# Reading an antibody interface on UPF0125 protein V0R53_23020

The target is UPF0125 protein V0R53_23020, or possibly one domain of it. Its site combines a patch of strands with neighbouring loops and a charged helix. The binder is an antibody Fv, numbered sequentially along each chain.

Target sequence: MQVEVAYATAEQQWLLTVDVAPGTTLREAVRLSGVAEQVPGLDINACPLGIFGKVVRDADQQVVVAGDRIELYRPLLIDPKEVRKQRADKVARVFKKAKR

Starting binder: VH: QVQLQQSGAELARPGASVKLSCKASGYNFNLGVMQWLKQRPGQGLEWIGAINILFDQTKFTQKFKDKATLTADKSSTTAYMQLSSLASEDSAVYYCARAGLGTLNLDYWGQGTTLTVSS VL: QAVVTQESALTTSPGETVTLTCRSSTGAVTEDNYANWVQEKPDHLFTGLIGGTSIRNPGVPARFSGSLIGDKAALIITGAQTEDEAIYFCALWFNSLLVFGGGTKLTVL

Backbone model:
Amino acid sequence: MQVEVAYATAEQQWLLTVDVAPGTTLREAVRLSGVAEQVPGLDINACPLGIFGKVVRDADQQVVVAGDRIELYRPLLIDPKEVRKQRADKVARVFKKAKR
Amino acid sequence: QVQLQQSGAELARPGASVKLSCKASGYNFNLGVMQWLKQRPGQGLEWIGAINILFDQTKFTQKFKDKATLTADKSSTTAYMQLSSLASEDSAVYYCARAGLGTLNLDYWGQGTTLTVSS
Amino acid sequence: QAVVTQESALTTSPGETVTLTCRSSTGAVTEDNYANWVQEKPDHLFTGLIGGTSIRNPGVPARFSGSLIGDKAALIITGAQTEDEAIYFCALWFNSLLVFGGGTKLTVL
């Protein structure tokens, strides 16, 4: 299936198309796109990801849908309360796994 | 202080087109999502659609896909909505409302533009 | 198309806690609906209160809070004030489409 990966600054925009297997997560699709190789200093493993301006709560778990445009955000552009909420959810999942 | 200043009232004939504007100030316009809404007298709000300005991507409620066109001018920080093939049911107050990245909160609203379509 | 349903009207008194609710025809409201709450005062004065279910917009008084309660989104006004008399709209995201409820008229007596 085909999805898009987009990043932008005030000066420049990147839009890459990537073919991914069914079941690929948003974060995996970003890694497969090659965007990190085109944008020095972009932390594709940690940056917030979104769809049409909405930050995805868990980009490591959410599966892409065909035709999705995955947006990479700089952390300073996102409401700090939403970022803290997503980090808390992720820590709770890791903690539950570690207890098993 | 965030401000959204909408264009003045419009009077149009059936079959015409109109272009409504929403001038934004007080925030980084290029990083926002501008949303457009319709309110007819005695009715609730209808979401027409939105434009993600940074990525120049639009989404519409199905009803409005062939009715409305959304654009933005980054240099003048102005969003536009064109309504085509006007009919009497298009008479309404139209709002722009911004949304910040992340939650798409409809935090700041324009004052509304009244459109009257009469034969 | 999803339908978003709100109470048509509620009455409260100054100092009381009132809860407005927002239901989806497609099932339980979740965090993925990014619930928005918007206040309309006379002369079409709209103000966004809450988005992302619980994120208060800048400048919004602390007495306004948002959450999920059971299968609905909720706007909670803790210690209602006379100036809170208004129409309150809920809006829910369904993927990339936003759907408004019919609005709740809150009267503060």
């Amino acid at each position: 299936m085909q999805v898009e990966v987009a990043y932008a600054t005030a000066e420049q925009q990147w839009l890459l198309t990537v073919d991914v297997a069914p079941g690929t997560t948003l974060r995996e699709a970003v890694r497969l796109s090659g965007v990190a190789e085109q944008v020095p200093g972009l932390d594709i493993n940690a940056c917030p990801l979104g769809i049409f301006g909405k930050v995805v709560r868990d980009a490591d778990q959410q599966v892409v849908v065909a035709g999705d445009r995955i947006e990479l955000y700089r952390p300073l552009l996102i409401d700090p309360k939403e970022v803290r909420k997503q980090r808390a959810d992720k820590v709770a999942r890791v903690f539950k796994k570690a207890k098993r | 202080q965030v401000q959204l200043q909408q264009s003045g009232a419009e009077l149009a004939r059936p079959g015409a087109s109109v272009k409504l504007s929403c001038k934004a100030s007080g925030y980084n316009f290029n990083l926002g999502v501008m949303q457009w809404l319709k309110q007819r007298p005695g009715q609730g709000l209808e979401w027409i659609g939105a434009i993600n300005i940074l990525f120049d991507q639009t989404k519409f409620t199905q009803k409005f896909k062939d009715k409305a066109t959304l654009t933005a001018d980054k240099s003048s920080t102005t969003a536009y909505m064109q309504l085509s093939s006007l009919a009497s049911e298009d008479s309404a107050v139209y709002y722009c409302a911004r949304a910040g990245l992340g939650t798409l909160n409809l935090d700041y609203w324009g004052q509304g533009t009244t459109l009257t379509v009469s034969s | 198309q999803a339908v978003v349903t709100q109470e048509s009207a509620l009455t409260t008194s100054p100092g009381e806690t009132v809860t407005l609710t927002c239901r989806s025809s497609t099932g339980a409201v979740t965090e993925d609906n990014y619930a928005n709450w918007v206040q309309e005062k006379p002369d079409h004065l709209f103000t966004g209160l809450i988005g992302g279910t619980s994120i208060r917009n800048p400048g919004v008084p602390a007495r306004f809070s948002g959450s999920l309660i059971g299968d609905k989104a909720a706007l909670i006004i803790t210690g209602a004030q006379t100036e809170d008399e208004a129409i309150y709209f809920c809006a829910l995201w369904f993927n990339s489409l936003l759907v408004f409820g019919g609005g709740t008229k809150l009267t503060v007596l």

All structures and binding outcomes here are computed, not measured. Each mutant is compared with the template, the best design so far, and replaces it only if predicted to be better.

## CDR-H2 and the target's strands

With the template as the baseline, heavy-chain Phe55→Tyr plus Leu101→Ile lowers predicted affinity. In the template, Phe55 rests against the target's Ala6, Tyr7, Ala8, Glu71 and Tyr73, while Leu101, in CDR-H3, meets Gly53, Tyr73 and Leu77. The mutant cannot be placed reliably. An added hydroxyl or a branch nearer the backbone might disturb this packing, but the two edits cannot be separated.

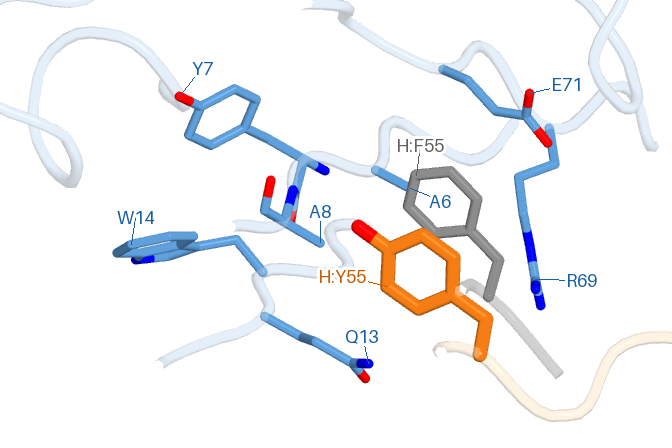
Heavy-chain Phe55→Tyr laid onto the template's pose, with the old side chain gray, the new one orange and target residues, including Ala6, Tyr7 and Glu71, blue. Only one of the repeated predictions is pictured each time, with dashes for its possible hydrogen bonds; the discussion ignores those that don't recur across predictions.

Heavy-chain Leu54→Val with Lys59→Ile is predicted to weaken binding. These CDR-H2 residues originally lie against the target's Ala8 and Phe52, respectively. Both replacements are shorter and may fail to reach, though the mutant's pose is too uncertain to tell.

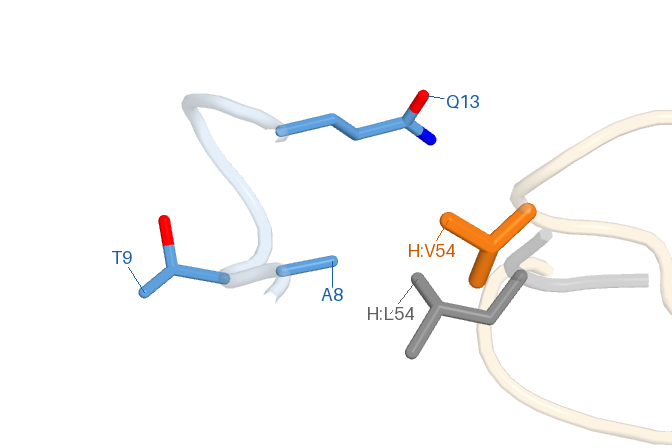
Heavy-chain Leu54→Val laid onto the template's pose, beside target Ala8, Thr9 and Gln13.

Against the target, the mutant with heavy-chain Gln57→His and light-chain Ile55→Val is predicted to outperform the template, and replaces it. His57 keeps glutamine's contacts with target Phe52 and Arg69, and Val55, in CDR-L2, still touches Lys81. A flat histidine ring may suit its aromatic and arginine neighbours, but the unchanged partners leave the gain unexplained.

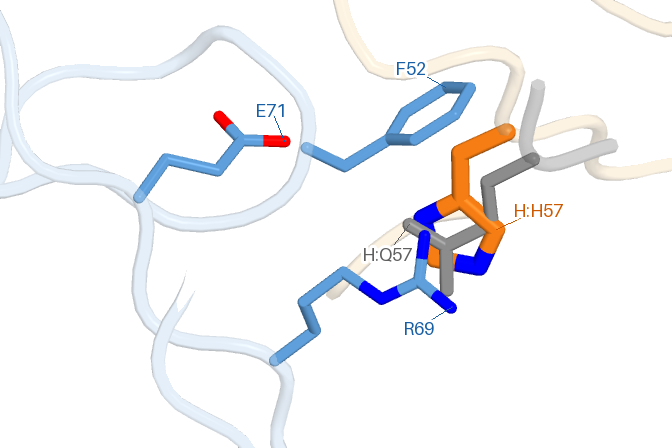
Heavy-chain Gln57→His with target Phe52, Arg69 and Glu71.

## CDR-H3 and its neighbouring loops

Introducing heavy-chain Leu101→Pro and light-chain Asp32→Ser keeps predicted affinity about the same. Leucine's packing on target Gly53 and Tyr73 disappears, as does the salt bridge from Asp32, in CDR-L1, to Arg57. Heavy-chain Val33 now meets Phe52 and Leu54 hydrogen-bonds to Gln13, which may offset these and other losses.

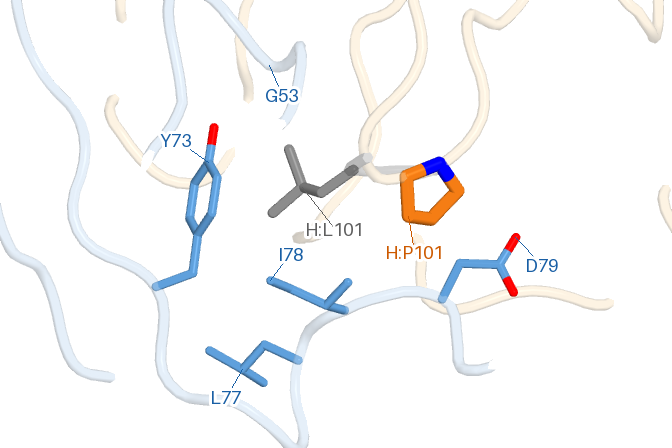
Heavy-chain Leu101→Pro near target Gly53, Tyr73 and Leu77.

Relative to the template, heavy-chain Asn52→Gly plus Thr103→Ser sharply lowers predicted affinity. Asn52, in CDR-H2, normally lies on target Phe52 and hydrogen-bonds to Glu71, while Thr103 touches Glu82. No dependable pose emerges. Glycine removes the amide that serves both of Asn52's partners, a plausible cause, although serine's missing methyl group could also matter.

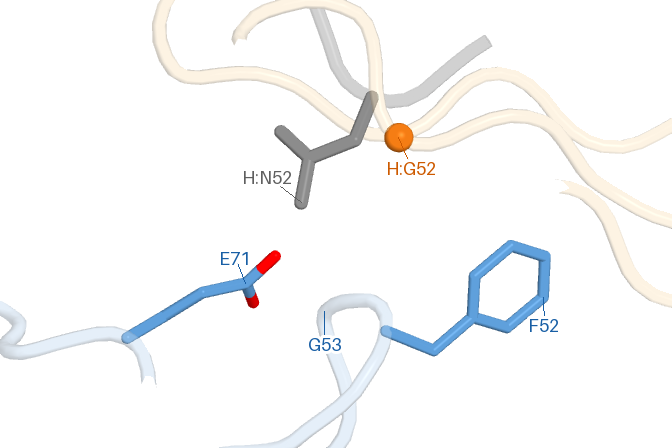
Heavy-chain Asn52→Gly with target Phe52, Gly53 and Glu71.

Heavy-chain Leu104→Val with light-chain Tyr34→Trp greatly weakens modelled binding. Leu104 covers target Gly53 and Lys54 in the template, and Tyr34 leans on Lys54 while hydrogen-bonding to the backbone of Val55. The mutant's placement is uncertain. Tryptophan's larger ring could crowd this target loop, but valine's branching is not ruled out.

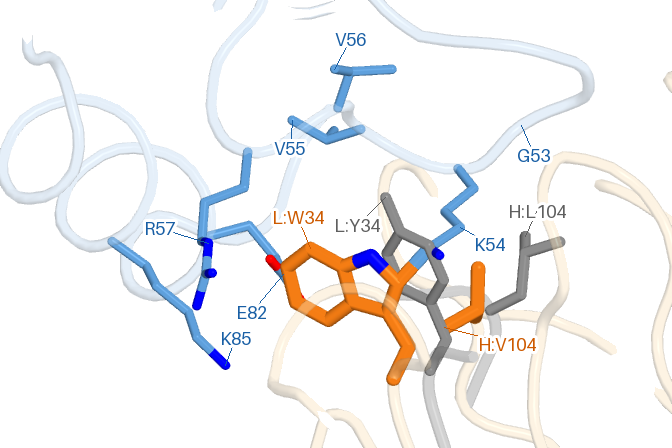
Light-chain Tyr34→Trp and heavy-chain Leu104→Val around target Gly53, Lys54 and Val55.

The mutant with heavy-chain Phe55→Gly and light-chain Asp32→Asn is predicted to perform far worse than the template. It removes both the ring covering the target's strands and the charge paired with Arg57, and yields no reliable pose. Since serine at light-chain position 32 is tolerated in an earlier mutant, the missing ring is the likelier cause.

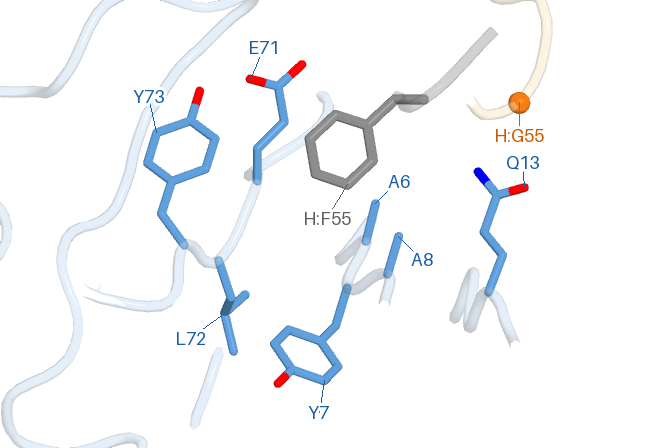
Heavy-chain Phe55→Gly laid onto the template's pose, near target Ala6, Tyr7, Glu71 and Tyr73.

## The light-chain side of the interface

Introducing light-chain Ser54→Ile raises predicted affinity, and this mutant becomes the template. The serine, in CDR-L2, only grazes target Lys85, and isoleucine makes no consistent contact. Heavy-chain Leu54 gains a backbone hydrogen bond to Gln13, while heavy-chain Thr103 loses Glu82 and light-chain Gly52 loses its bond to Lys85. The contacts do not clearly explain the benefit, which may be indirect.

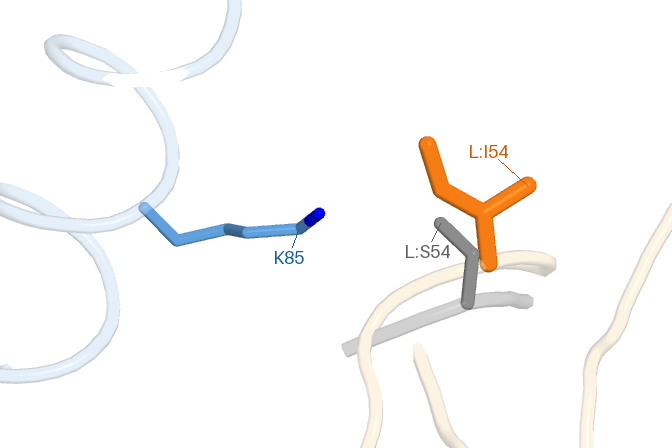
Light-chain Ser54→Ile beside target Lys85.

With the template as the baseline, heavy-chain Leu104→Gly plus light-chain Asn95→Arg greatly raises predicted affinity, and both edits are carried forward. Arg95, in CDR-L3, retains asparagine's backbone hydrogen bond to target Lys54. It also hydrogen-bonds to Gln62, lies against Val65 and forms a salt bridge with Asp68, uses well suited to a long chain with a charged tip.

Gly104 only brushes Gly53 and Lys54, but may let CDR-H3 settle closer: heavy-chain Leu101 now reaches Leu77, and Thr103 gains a backbone bond with Gly53 and contact with Asp79. Either edit, or both, could account for the gain.

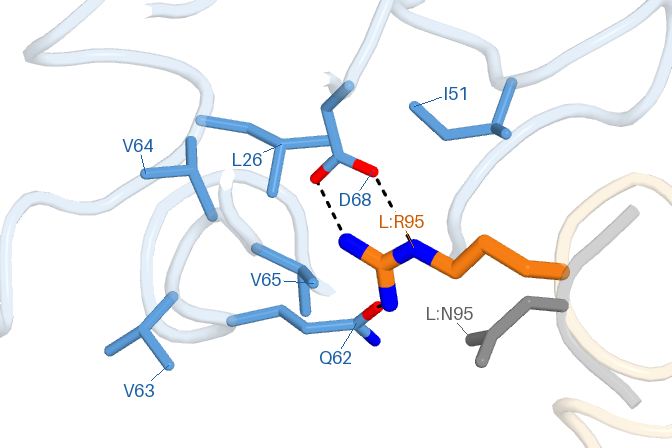
Light-chain Asn95→Arg with target Gln62, Val65 and Asp68.

Heavy-chain Gly102→Leu with light-chain Val55→Asp has little predicted effect on binding. Leu102 preserves glycine's backbone bonds with target Gly53 and Val55 and adds packing on Tyr73. Light-chain position 55 trades Lys81 and Lys85 for Arg87. The pose shifts, and among other changes, heavy-chain Arg98 loses its salt bridge to Asp79 while light-chain Glu31 gains one to Arg57. Gains and losses seem to cancel.

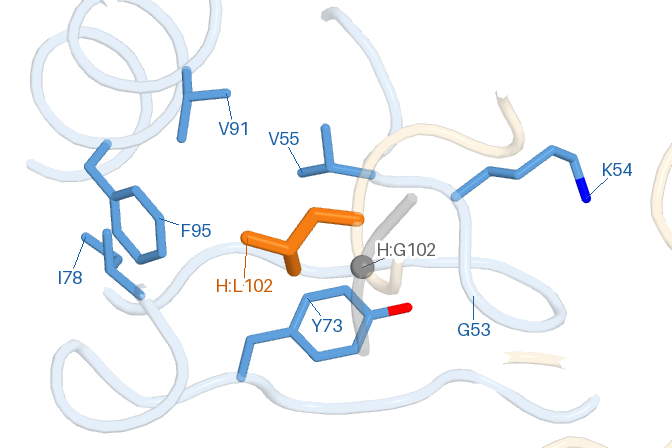
Heavy-chain Gly102→Leu with target Gly53, Val55 and Tyr73.

## The heavy-chain loops around target Tyr73

Against the target, the mutant with heavy-chain Phe55→Leu and Leu101→Asn is predicted to do worse than the template. Leu55 keeps target Ala6 and Glu71 but loses Tyr7, Ala8 and Tyr73. Asn101 gives up Tyr73, Leu77 and a backbone bond with Asp79, touching Lys96 instead as the pose shifts. Because proline at 101 is tolerated earlier, leucine's poorer coverage of the strands is the stronger suspect.

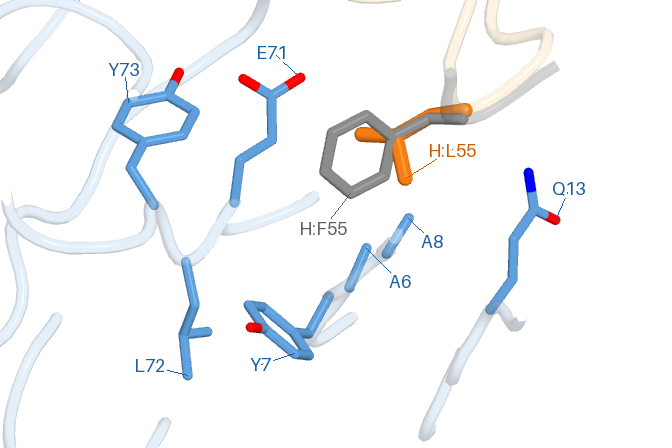
Heavy-chain Phe55→Leu near target Ala6, Tyr7, Glu71 and Tyr73.

Introducing heavy-chain Leu101→Gln and Gly102→Arg leaves expected affinity about level. Gln101 loses leucine's contacts and only skims target Leu76. Arg102 drops the backbone bond with Gly53 but keeps the one with Val55, lies along Val55, Tyr73 and Leu76, and hydrogen-bonds to the backbone of Arg74. Its long side chain may replace the packing lost next door.

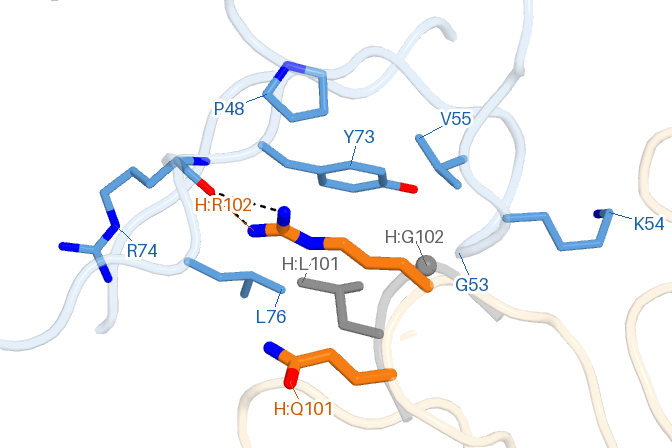
Heavy-chain Gly102→Arg and Leu101→Gln among target Val55, Tyr73, Arg74 and Leu76.

## The target's Lys54 loop and the rim

Compared with the template, light-chain Tyr34→Gly keeps predicted affinity near baseline. Packing on target Lys54 and the hydrogen bond to Val55 both vanish. Heavy-chain Leu101 also loses Leu77, and light-chain Trp93 loses Phe52. This single edit suggests that the tyrosine, however well placed it looks, is dispensable in this template.

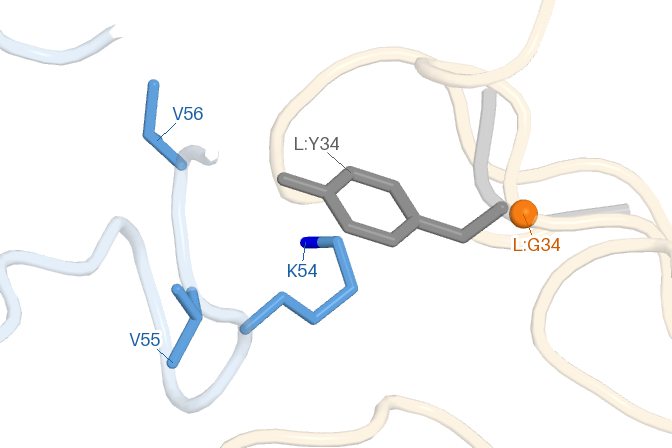
Light-chain Tyr34→Gly beside target Lys54, Val55 and Val56.

Light-chain Asn57→Met with Ser96→Arg makes little difference to predicted binding. Position 57, in CDR-L2, loses a marginal contact with target Lys81. Position 96 exchanges packing on Phe52 for a salt bridge with Asp68, while heavy-chain Arg98 and Leu101 lose their bonds to Asp79. The template already pairs light-chain Arg95 with Asp68, so another arginine may add little.

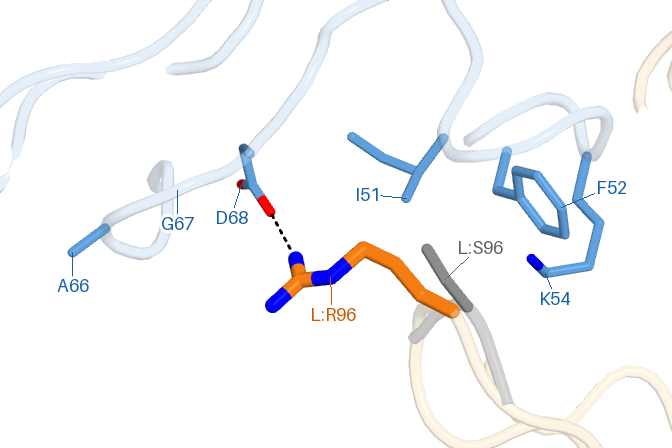
Light-chain Ser96→Arg with target Phe52, Lys54 and Asp68.

The light-chain Tyr34→Ile mutant is predicted to perform on par with the template. Isoleucine still lies against target Lys54 but has no hydroxyl to bond with Val55, and the same Leu77 and Phe52 contacts disappear as with glycine. Neither the ring nor its hydrogen bond appears essential here.

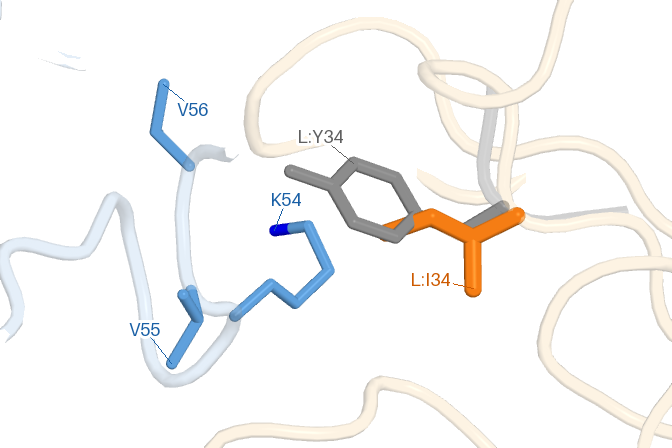
Light-chain Tyr34→Ile beside target Lys54, Val55 and Val56.

Introducing heavy-chain Asp56→Glu and Asp107→Glu leaves predicted affinity essentially unchanged. In CDR-H2, the longer Glu56 turns a glancing contact with target Gln13 into a hydrogen bond. In CDR-H3, Glu107 loses aspartate's salt bridge with Lys81 but also escapes the like-charged Asp79. These effects plausibly balance.

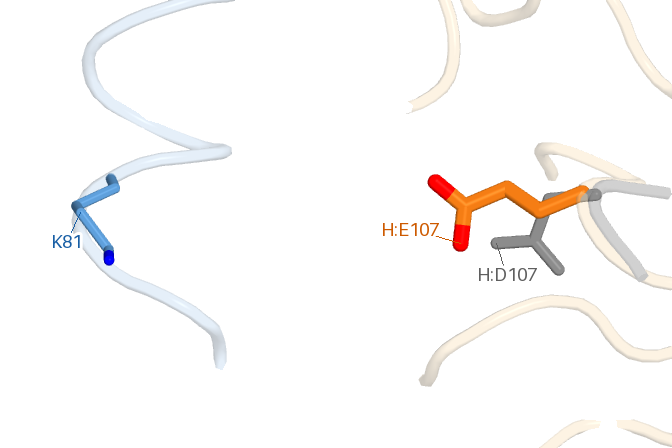
Heavy-chain Asp107→Glu near target Lys81.

## The whole interface

The best design carries heavy-chain Gln57→His and Leu104→Gly, with light-chain Ser54→Ile, Ile55→Val and Asn95→Arg. It is predicted to bind far better than the starting binder, with a confidently modelled interface.

Final binder: VH: QVQLQQSGAELARPGASVKLSCKASGYNFNLGVMQWLKQRPGQGLEWIGAINILFDHTKFTQKFKDKATLTADKSSTTAYMQLSSLASEDSAVYYCARAGLGTGNLDYWGQGTTLTVSS VL: QAVVTQESALTTSPGETVTLTCRSSTGAVTEDNYANWVQEKPDHLFTGLIGGTIVRNPGVPARFSGSLIGDKAALIITGAQTEDEAIYFCALWFRSLLVFGGGTKLTVL

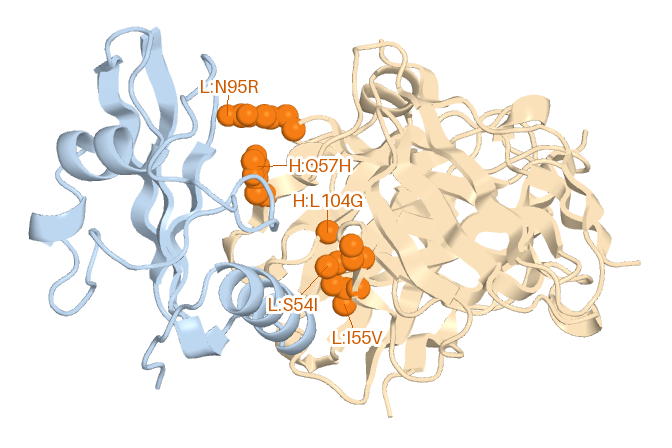
The whole final complex, with the target pale blue, the binder pale orange and side chains that differ from the start as orange spheres.

The predictions favor a CDR-H2 that covers the target's strands and Phe52: phenylalanine at heavy-chain 55, asparagine at 52 to bond with Glu71, leucine at 54, histidine at 57 and lysine at 59. In CDR-H3, they favor backbone bonds to target Gly53 and Val55, with glycine at 104. On the light chain, they favor a long, positive side chain at 95 that reaches target Gln62, Val65 and Asp68, along with isoleucine at 54 and valine at 55. Most of these preferences are inferred from paired edits, and only light-chain Ile54 shows a predicted gain alone.

Heavy-chain 101 and 102 and light-chain 32 and 34 tolerate several replacements without predicted benefit. The predictions argue against replacing heavy-chain Phe55, trimming its CDR-H2 neighbours, or combining tryptophan at light-chain 34 with valine at heavy-chain 104.